Nanobody mutations at an interface with 2-amino-4-hydroxy-6-hydroxymethyldihydropteridine pyrophosphokinase

The binder covers a surface near the C-terminus of the target, formed by a strand, the loop leading into it, and neighboring helices and loops. The target is 2-amino-4-hydroxy-6-hydroxymethyldihydropteridine pyrophosphokinase from Alphaproteobacteria, and the binder is a 125-residue nanobody. All structures are computed, and every binding outcome is inferred from them rather than measured.

Target sequence: MIYIGLGANLKYKKNLSLVDSLNLAIEKMSYLSIKVLNKSSFFSSAPVPLTNQPWFVNSVISIETTFAPVELLKNLHSIEKEFGRKRDKKWGPRSLDLDVISYNKIKSISKINLPHPRMHERAFVLYPLKELDKNWIHPISGKSVSQLINELPVGQVIRKIS

Starting nanobody: EVQLQASGGGFVQPGGSLRLSCAASGYSDFTYTLGWFRQAPGKEREFVSAINTGGGGRTYYADSVKGRFTISRDNSKNTVYLQMNSLRAEDTATYYCAPAALRNSGGLSALEEYWGQGTQVTVSS

Backbone model:
């Protein structure tokens, strides 16, 4: 199973909520030969580490695709560009982040890090992922998603919003 | 909105004990690190202890209270407790609970928008 993490803390357009932005990104994936299978609830999360940035909305999805991992990431980056990378002068506000969380059981530390190297420390990944697969196993550590949640660092704040 | 109500303060002699409670009203879908913070008159707010309310309940303590204070939780009651033993005059403060978020410096800061009523702890002979 292939899992994609979605996040945003800046509105893409004035009339779109952060949830609307994530749903639009999901819709655009279907036009790129990325079939969305399941979506988690949306979650609101405080920035980690805490800053003056707005809170994020996060979700995880499961997908099916013929793209290899690097090619998948390139397609996700193209969607991110549509959401405002061209305004980014100096790492400005982020209207959309798309990450490959895991790609089946592939382990990689080269052109793309799989699973995502920090997924095991992030409540805004693990709680949505558990909704999609309560029995998910990290291919490197061998730990279940529930074990990883038990080991989360202190200082994260997250709530389900839909 | 989540509101975090601190209670259980009082007057106690040095070396004594108190147990503080922090109850969340009206919210079961919230997963957070709950922190205890304290403020004495004329002093800056100080981090005391924290616990993850979800998962395995990982804890953290300020060096000044380590070994004397114990944080715990009862998720069935949406309540976090701070057991304070071997109390000292310098523990005198108003105690607050709030969600706690990690700073760049590696310490924890209260999310002030969730700041509930404090409870007074006074340690004097």

Numbering is sequential along each chain and follows no antibody scheme. Initially, the binder's CDR1 lies along target residues Gly155 to Lys160, CDR2 meets Asn150 to Val154, and CDR3 reaches Pro49, Leu50, Trp55, Gly155 and Val157. Each variant adds one mutation to the working design, the best so far, and is compared with it.

Variant 1. Per the model, Asp29→Ile in CDR1 probably lowers affinity sharply. Asp29 forms a backbone-to-backbone hydrogen bond with target Lys160, whereas the variant cannot be placed reliably on the target. Isoleucine could in principle make the same bond, so its branched, nonpolar side chain may be what suits this position poorly.

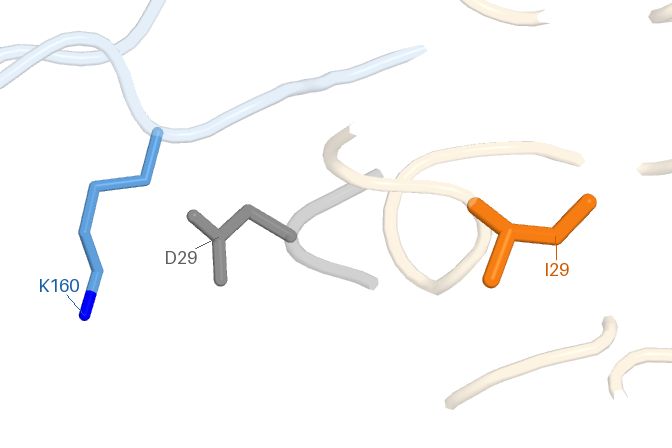
Asp29→Ile overlaid on the earlier pose near target Lys160, with the old side chain gray, the new one orange and target residues blue. The close-ups each come from a single predicted structure, whose polar contacts are dashed; the description keeps to bonds found in a majority of the models.

Variant 2. Comparing Thr33→Phe in CDR1 with the working design gives the working design a large predicted advantage. Thr33 rests against target Gly155 and hydrogen-bonds to the backbones of Gly155 and Gln156. The variant has no dependable binding pose. Phenylalanine lacks the hydroxyl and is probably too bulky to sit so near the target's main chain.

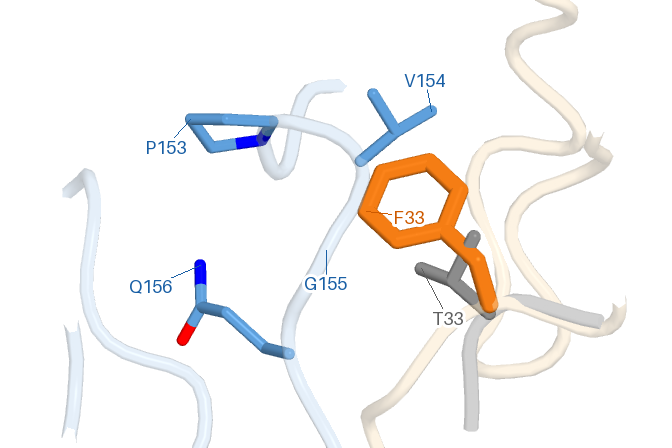
Asn-free side chains compared for Thr33→Phe on the earlier pose, beside target Pro153 to Gln156.

Variant 3. The binder bearing Asn104→Gly in CDR3 is predicted to outperform the working design. Asn104 packs against target Pro49, which glycine only grazes. Binder Tyr27 also loses its contact with target Arg159, and binder Phe30 its contact with Val157. These losses do not explain the gain, though glycine may let the loop adopt a less strained shape. The mutation is carried forward.

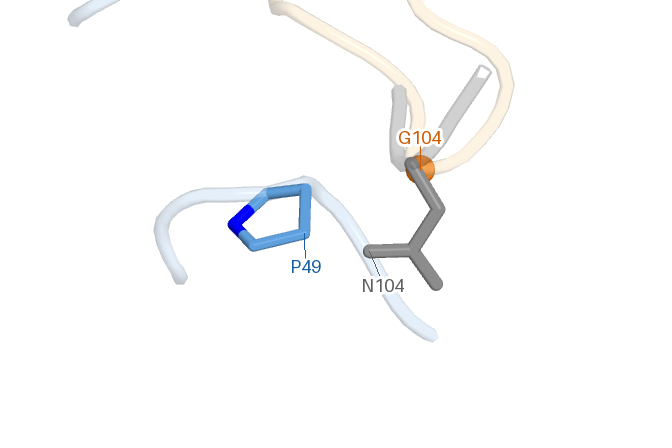
Asn104→Gly beside target Pro49.

Variant 4. Tyr32→Ile in CDR1 probably reduces affinity, according to the model. Both residues pack against target Val157, so the contact alone does not account for the decline. The smaller isoleucine may fill the space less completely than an aromatic ring.

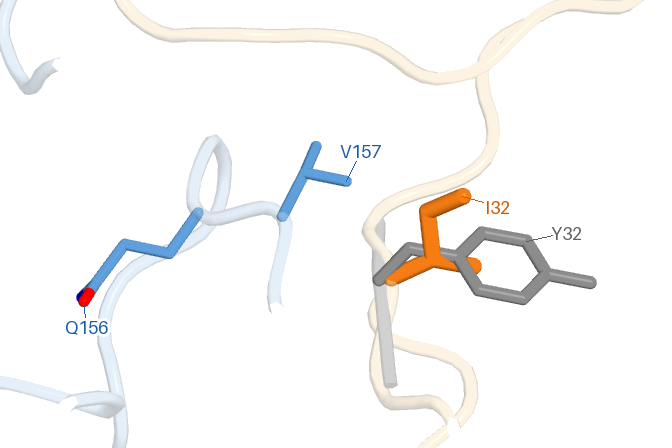
Tyr32→Ile beside target Gln156 and Val157.

Variant 5. For Ala100→Gly in CDR3, predicted binding strongly favors the working design. Alanine and glycine both merely brush target Gly155, Gln156 and Val157, and binder Phe30 even regains its contact with Val157. The contacts leave the loss unexplained; the alanine methyl group may help hold CDR3 in shape.

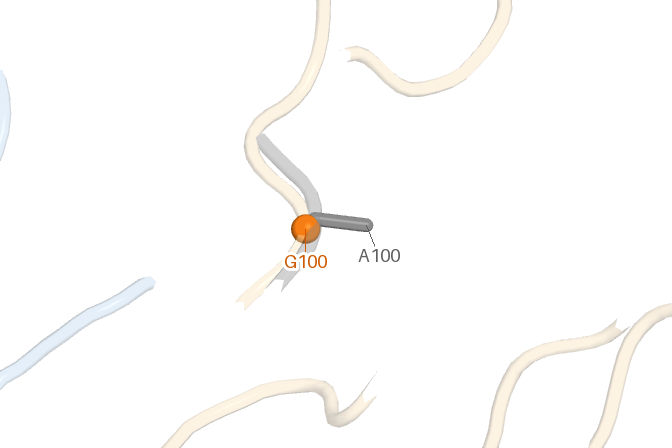
Ala100→Gly, with no target residue close enough to be drawn.

Variant 6. The binder carrying Asp29→Asn is expected to bind better than the working design. Asparagine keeps the backbone hydrogen bond with target Lys160 and adds packing against that residue. Taken with the isoleucine result, this suggests that the position suits a compact polar side chain and needs no negative charge, despite the nearby lysine. Asn29 joins Gly104 in the working design.

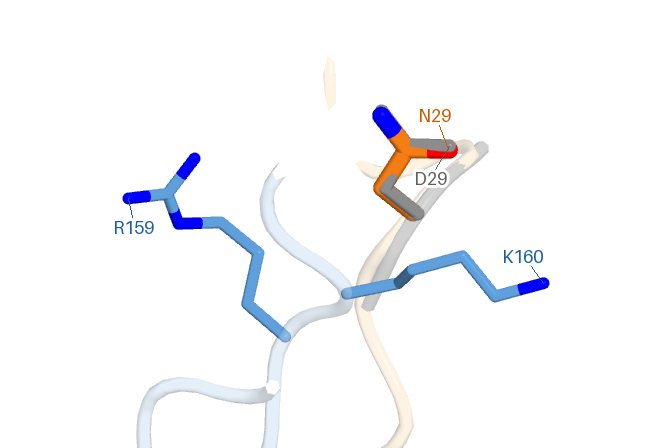
Asp29→Asn beside target Arg159 and Lys160.

Variant 7. The model indicates that Gly55→Gln in CDR2 probably weakens binding greatly. Binder Gly55 makes only glancing contact with target Tyr127, Ile149 and Asn150, all in helices, and the variant yields no reliable pose. There may be little room for a side chain here, or the loop may need backbone angles that glycine adopts most easily.

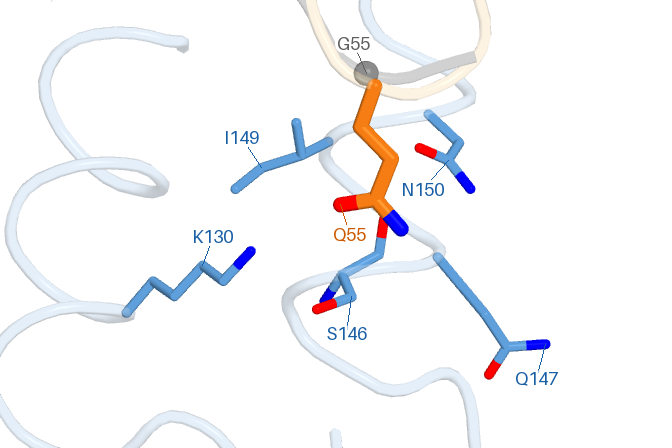
Gly55→Gln overlaid on the earlier pose, near target Lys130, Ser146, Gln147, Ile149 and Asn150.

Variant 8. Set against Ala100→Glu, the working design holds a wide lead in predicted binding. Alanine sits at the edge of target Gly155 to Val157, while the glutamate variant has no well-defined placement. A long, charged side chain probably fits this spot badly. Since glycine also fares poorly, the position appears to prefer a side chain that is present but small.

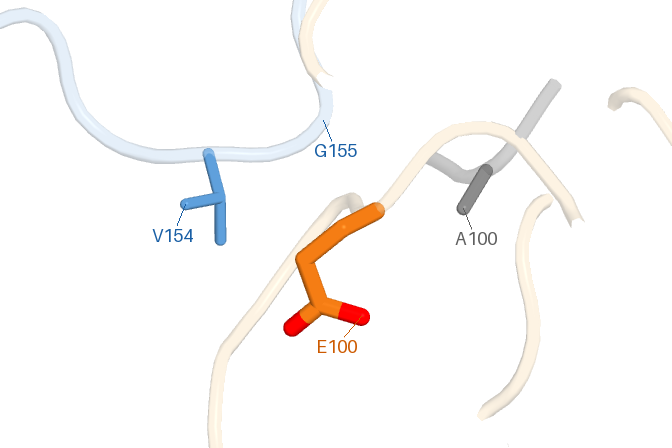
Ala100→Glu near target Val154 and Gly155.

Variant 9. The binder with Phe30→Pro in CDR1 is predicted to fall far short of the working design. Phe30 packs against target Arg159, and with proline the complex is no longer modelled with confidence. Proline removes the aromatic surface and restricts the backbone, which may disturb the target hydrogen bonds made by binder residues 29 and 31.

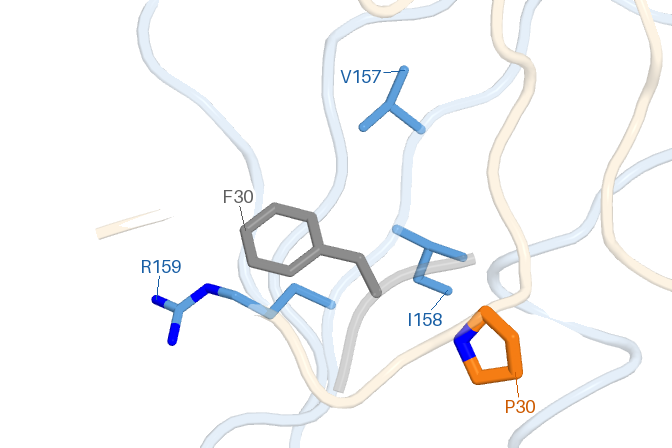
Phe30→Pro overlaid on the earlier pose, beside target Val157, Ile158 and Arg159.

Variant 10. In the model, Thr31→Phe in CDR1 probably causes a large drop in affinity. Thr31 packs against target Tyr127 and Ile158 and shares a backbone hydrogen bond with Ile158. Phenylalanine loses all of these and contacts Val157 instead, as does binder Pro99. The ring seems too large for the threonine's place, and the new packing does not appear to compensate for the lost pairing with the strand.

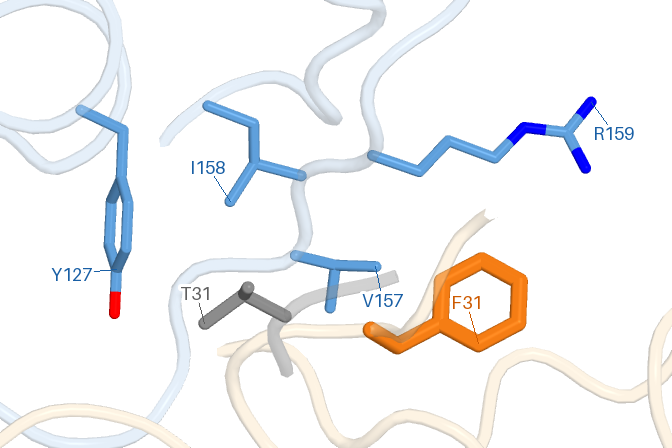
Thr31→Phe among target Tyr127, Val157, Ile158 and Arg159.

Variant 11. Phe30→Trp versus the working design gives the variant the advantage in predicted binding. Phenylalanine packs only against target Arg159, whereas tryptophan also reaches target Trp55 and Val157. The larger ring system probably covers more nonpolar surface while still lying against the arginine. Trp30 is retained alongside Asn29 and Gly104.

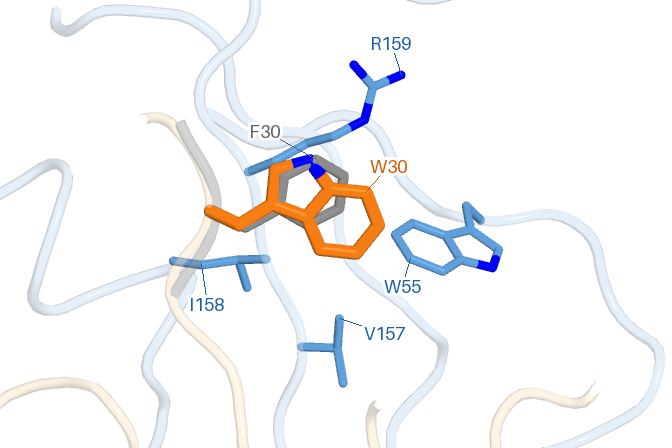
Phe30→Trp beside target Trp55, Val157, Ile158 and Arg159.

Variant 12. The binder bearing Asn52→Leu in CDR2 is expected to underperform the working design by a wide margin. Asn52 hydrogen-bonds to the backbone of target Leu152 and Pro153 and packs against Val154. Leucine keeps none of this and simply packs against Leu152, while binder Arg58 loses contact with Val154. Although the target loop has nonpolar side chains, its backbone seems to need a polar partner.

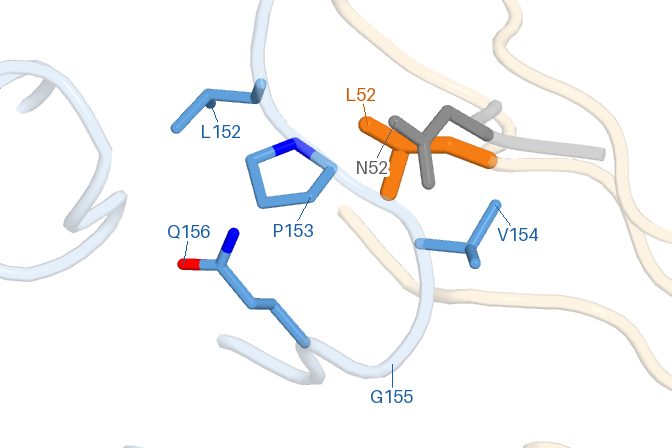
Asn52→Leu beside target Leu152 to Gln156.

Variant 13. Per the model, Tyr32→Asp probably lowers affinity substantially. The tyrosine's packing against target Val157 gives way to marginal contact with Gln156 and Ile158, and binder Leu108 loses its contact with Val154. A short, charged side chain is likely a poorer match for this nonpolar patch than isoleucine, which at least preserves the packing.

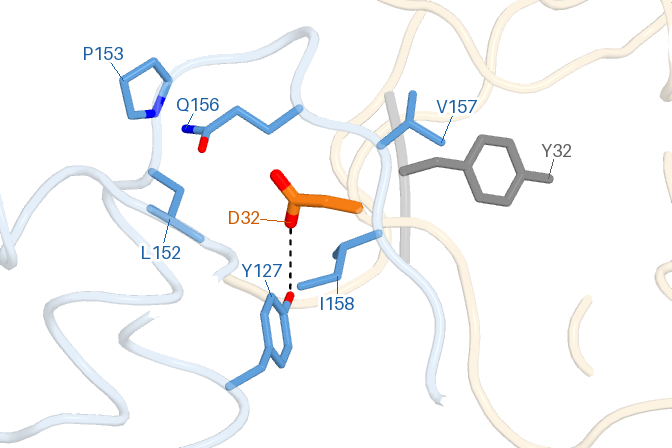
Tyr32→Asp near target Tyr127, Leu152 and Gln156 to Ile158.

Variant 14. Between Gly55→Thr and the working design, predicted binding favors the working design. Threonine replaces glycine's faint contacts with a hydrogen bond to target Asn150, but binder Thr33 loses its packing against Val154. The new bond may offset some of the cost of a side chain here, since the decline is smaller than with glutamine.

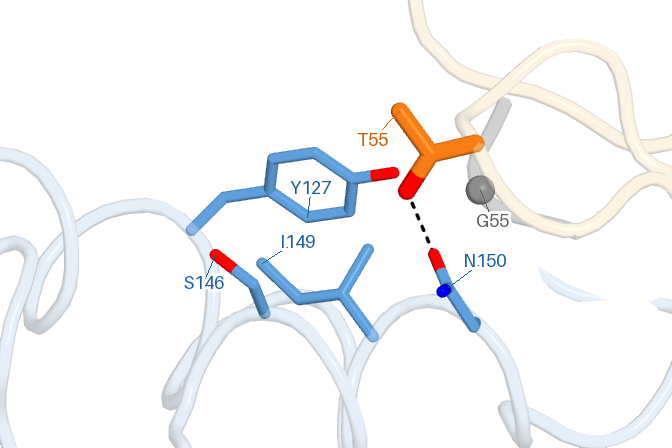
Gly55→Thr near target Tyr127, Ser146, Ile149 and Asn150.

Variant 15. The binder carrying Gly55→Lys is predicted to bind far more weakly than the working design. Of the three target residues that glycine skims, lysine grazes only Asn150, and the pose shifts. Binder Gly56 loses its backbone hydrogen bond to target Asn150, while binder Thr31 and Arg58 stop packing against target Ile158 and Val154, respectively. A long side chain here appears to displace both CDR1 and CDR2.

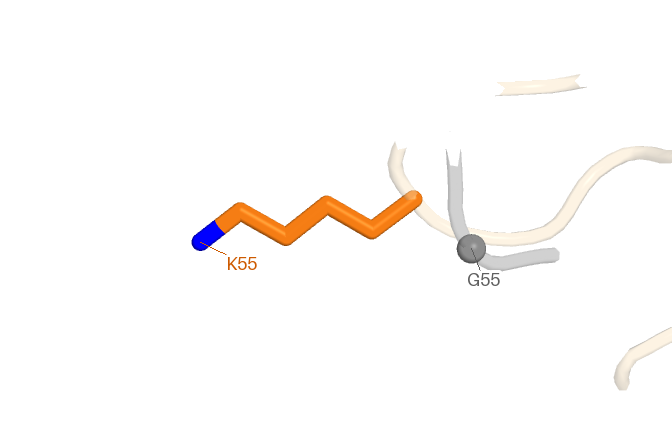
Gly55→Lys with the old binder overlaid on the new pose and no target residue close enough to be drawn.

Variant 16. The model suggests that Tyr32→Lys probably cuts affinity severely. Tyrosine packs against target Val157, but no trustworthy pose emerges with lysine. Together with the aspartate result, this implies that the site tolerates neither charge, and the isoleucine result suggests that nonpolar character alone is not enough.

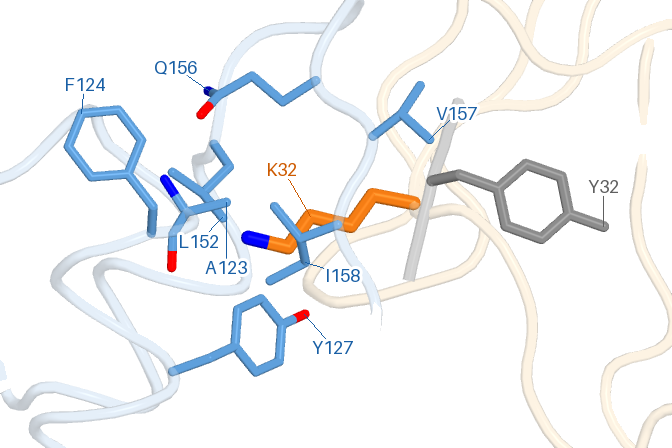
Tyr32→Lys overlaid on the earlier pose, near target Ala123, Phe124, Tyr127, Leu152 and Gln156 to Ile158.

The best design overall is variant 11, which combines Asp29→Asn, Phe30→Trp and Asn104→Gly. It is predicted to bind far better than the starting nanobody, and its interface is modelled with confidence.

Final nanobody: EVQLQASGGGFVQPGGSLRLSCAASGYSNWTYTLGWFRQAPGKEREFVSAINTGGGGRTYYADSVKGRFTISRDNSKNTVYLQMNSLRAEDTATYYCAPAALRGSGGLSALEEYWGQGTQVTVSS

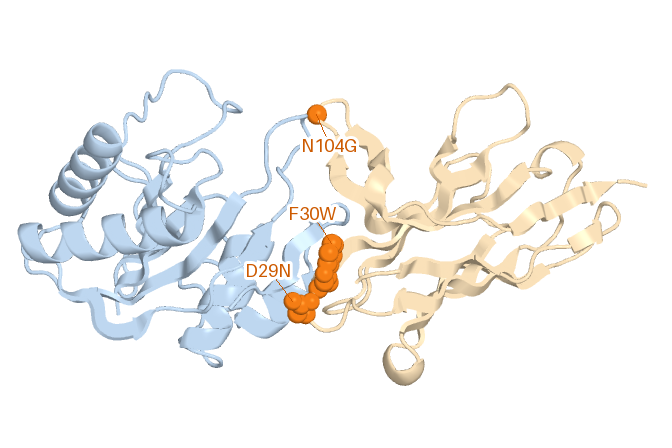
The final complex, with the target pale blue, the binder pale orange and the side chains that differ from the start as orange spheres.

The predictions favor a binder that follows the target's main chain from Asn150 to Lys160. In CDR1, binder Asn29, Thr31 and Thr33 make backbone hydrogen bonds with target Lys160, Ile158 and Gln156, and compact polar side chains suit all three positions. Aromatic residues are preferred between them: Trp30 across target Trp55, Val157 and Arg159, and Tyr32 against Val157. In CDR2, the predictions favor Asn52, whose amide can bond to the backbone of target Leu152 and Pro153, and glycine at binder position 55. In CDR3 they favor alanine at 100 and glycine at 104.

Other contacts come from positions that were never varied. Binder Gly56 and Arg58 hydrogen-bond to target Asn150 and Glu151, binder Tyr60 and Leu108 cover Val154, and binder Pro99, Ala101, Leu102 and Leu111 together engage target Leu50, Trp55, Gly155 and Val157.

The changes to avoid, on these predictions, are branched nonpolar side chains at binder positions 29 and 52, proline at 30, bulky rings at 31 and 33, charge or loss of the ring at 32, an added side chain at 55, and either removing the side chain or introducing a long, charged one at 100.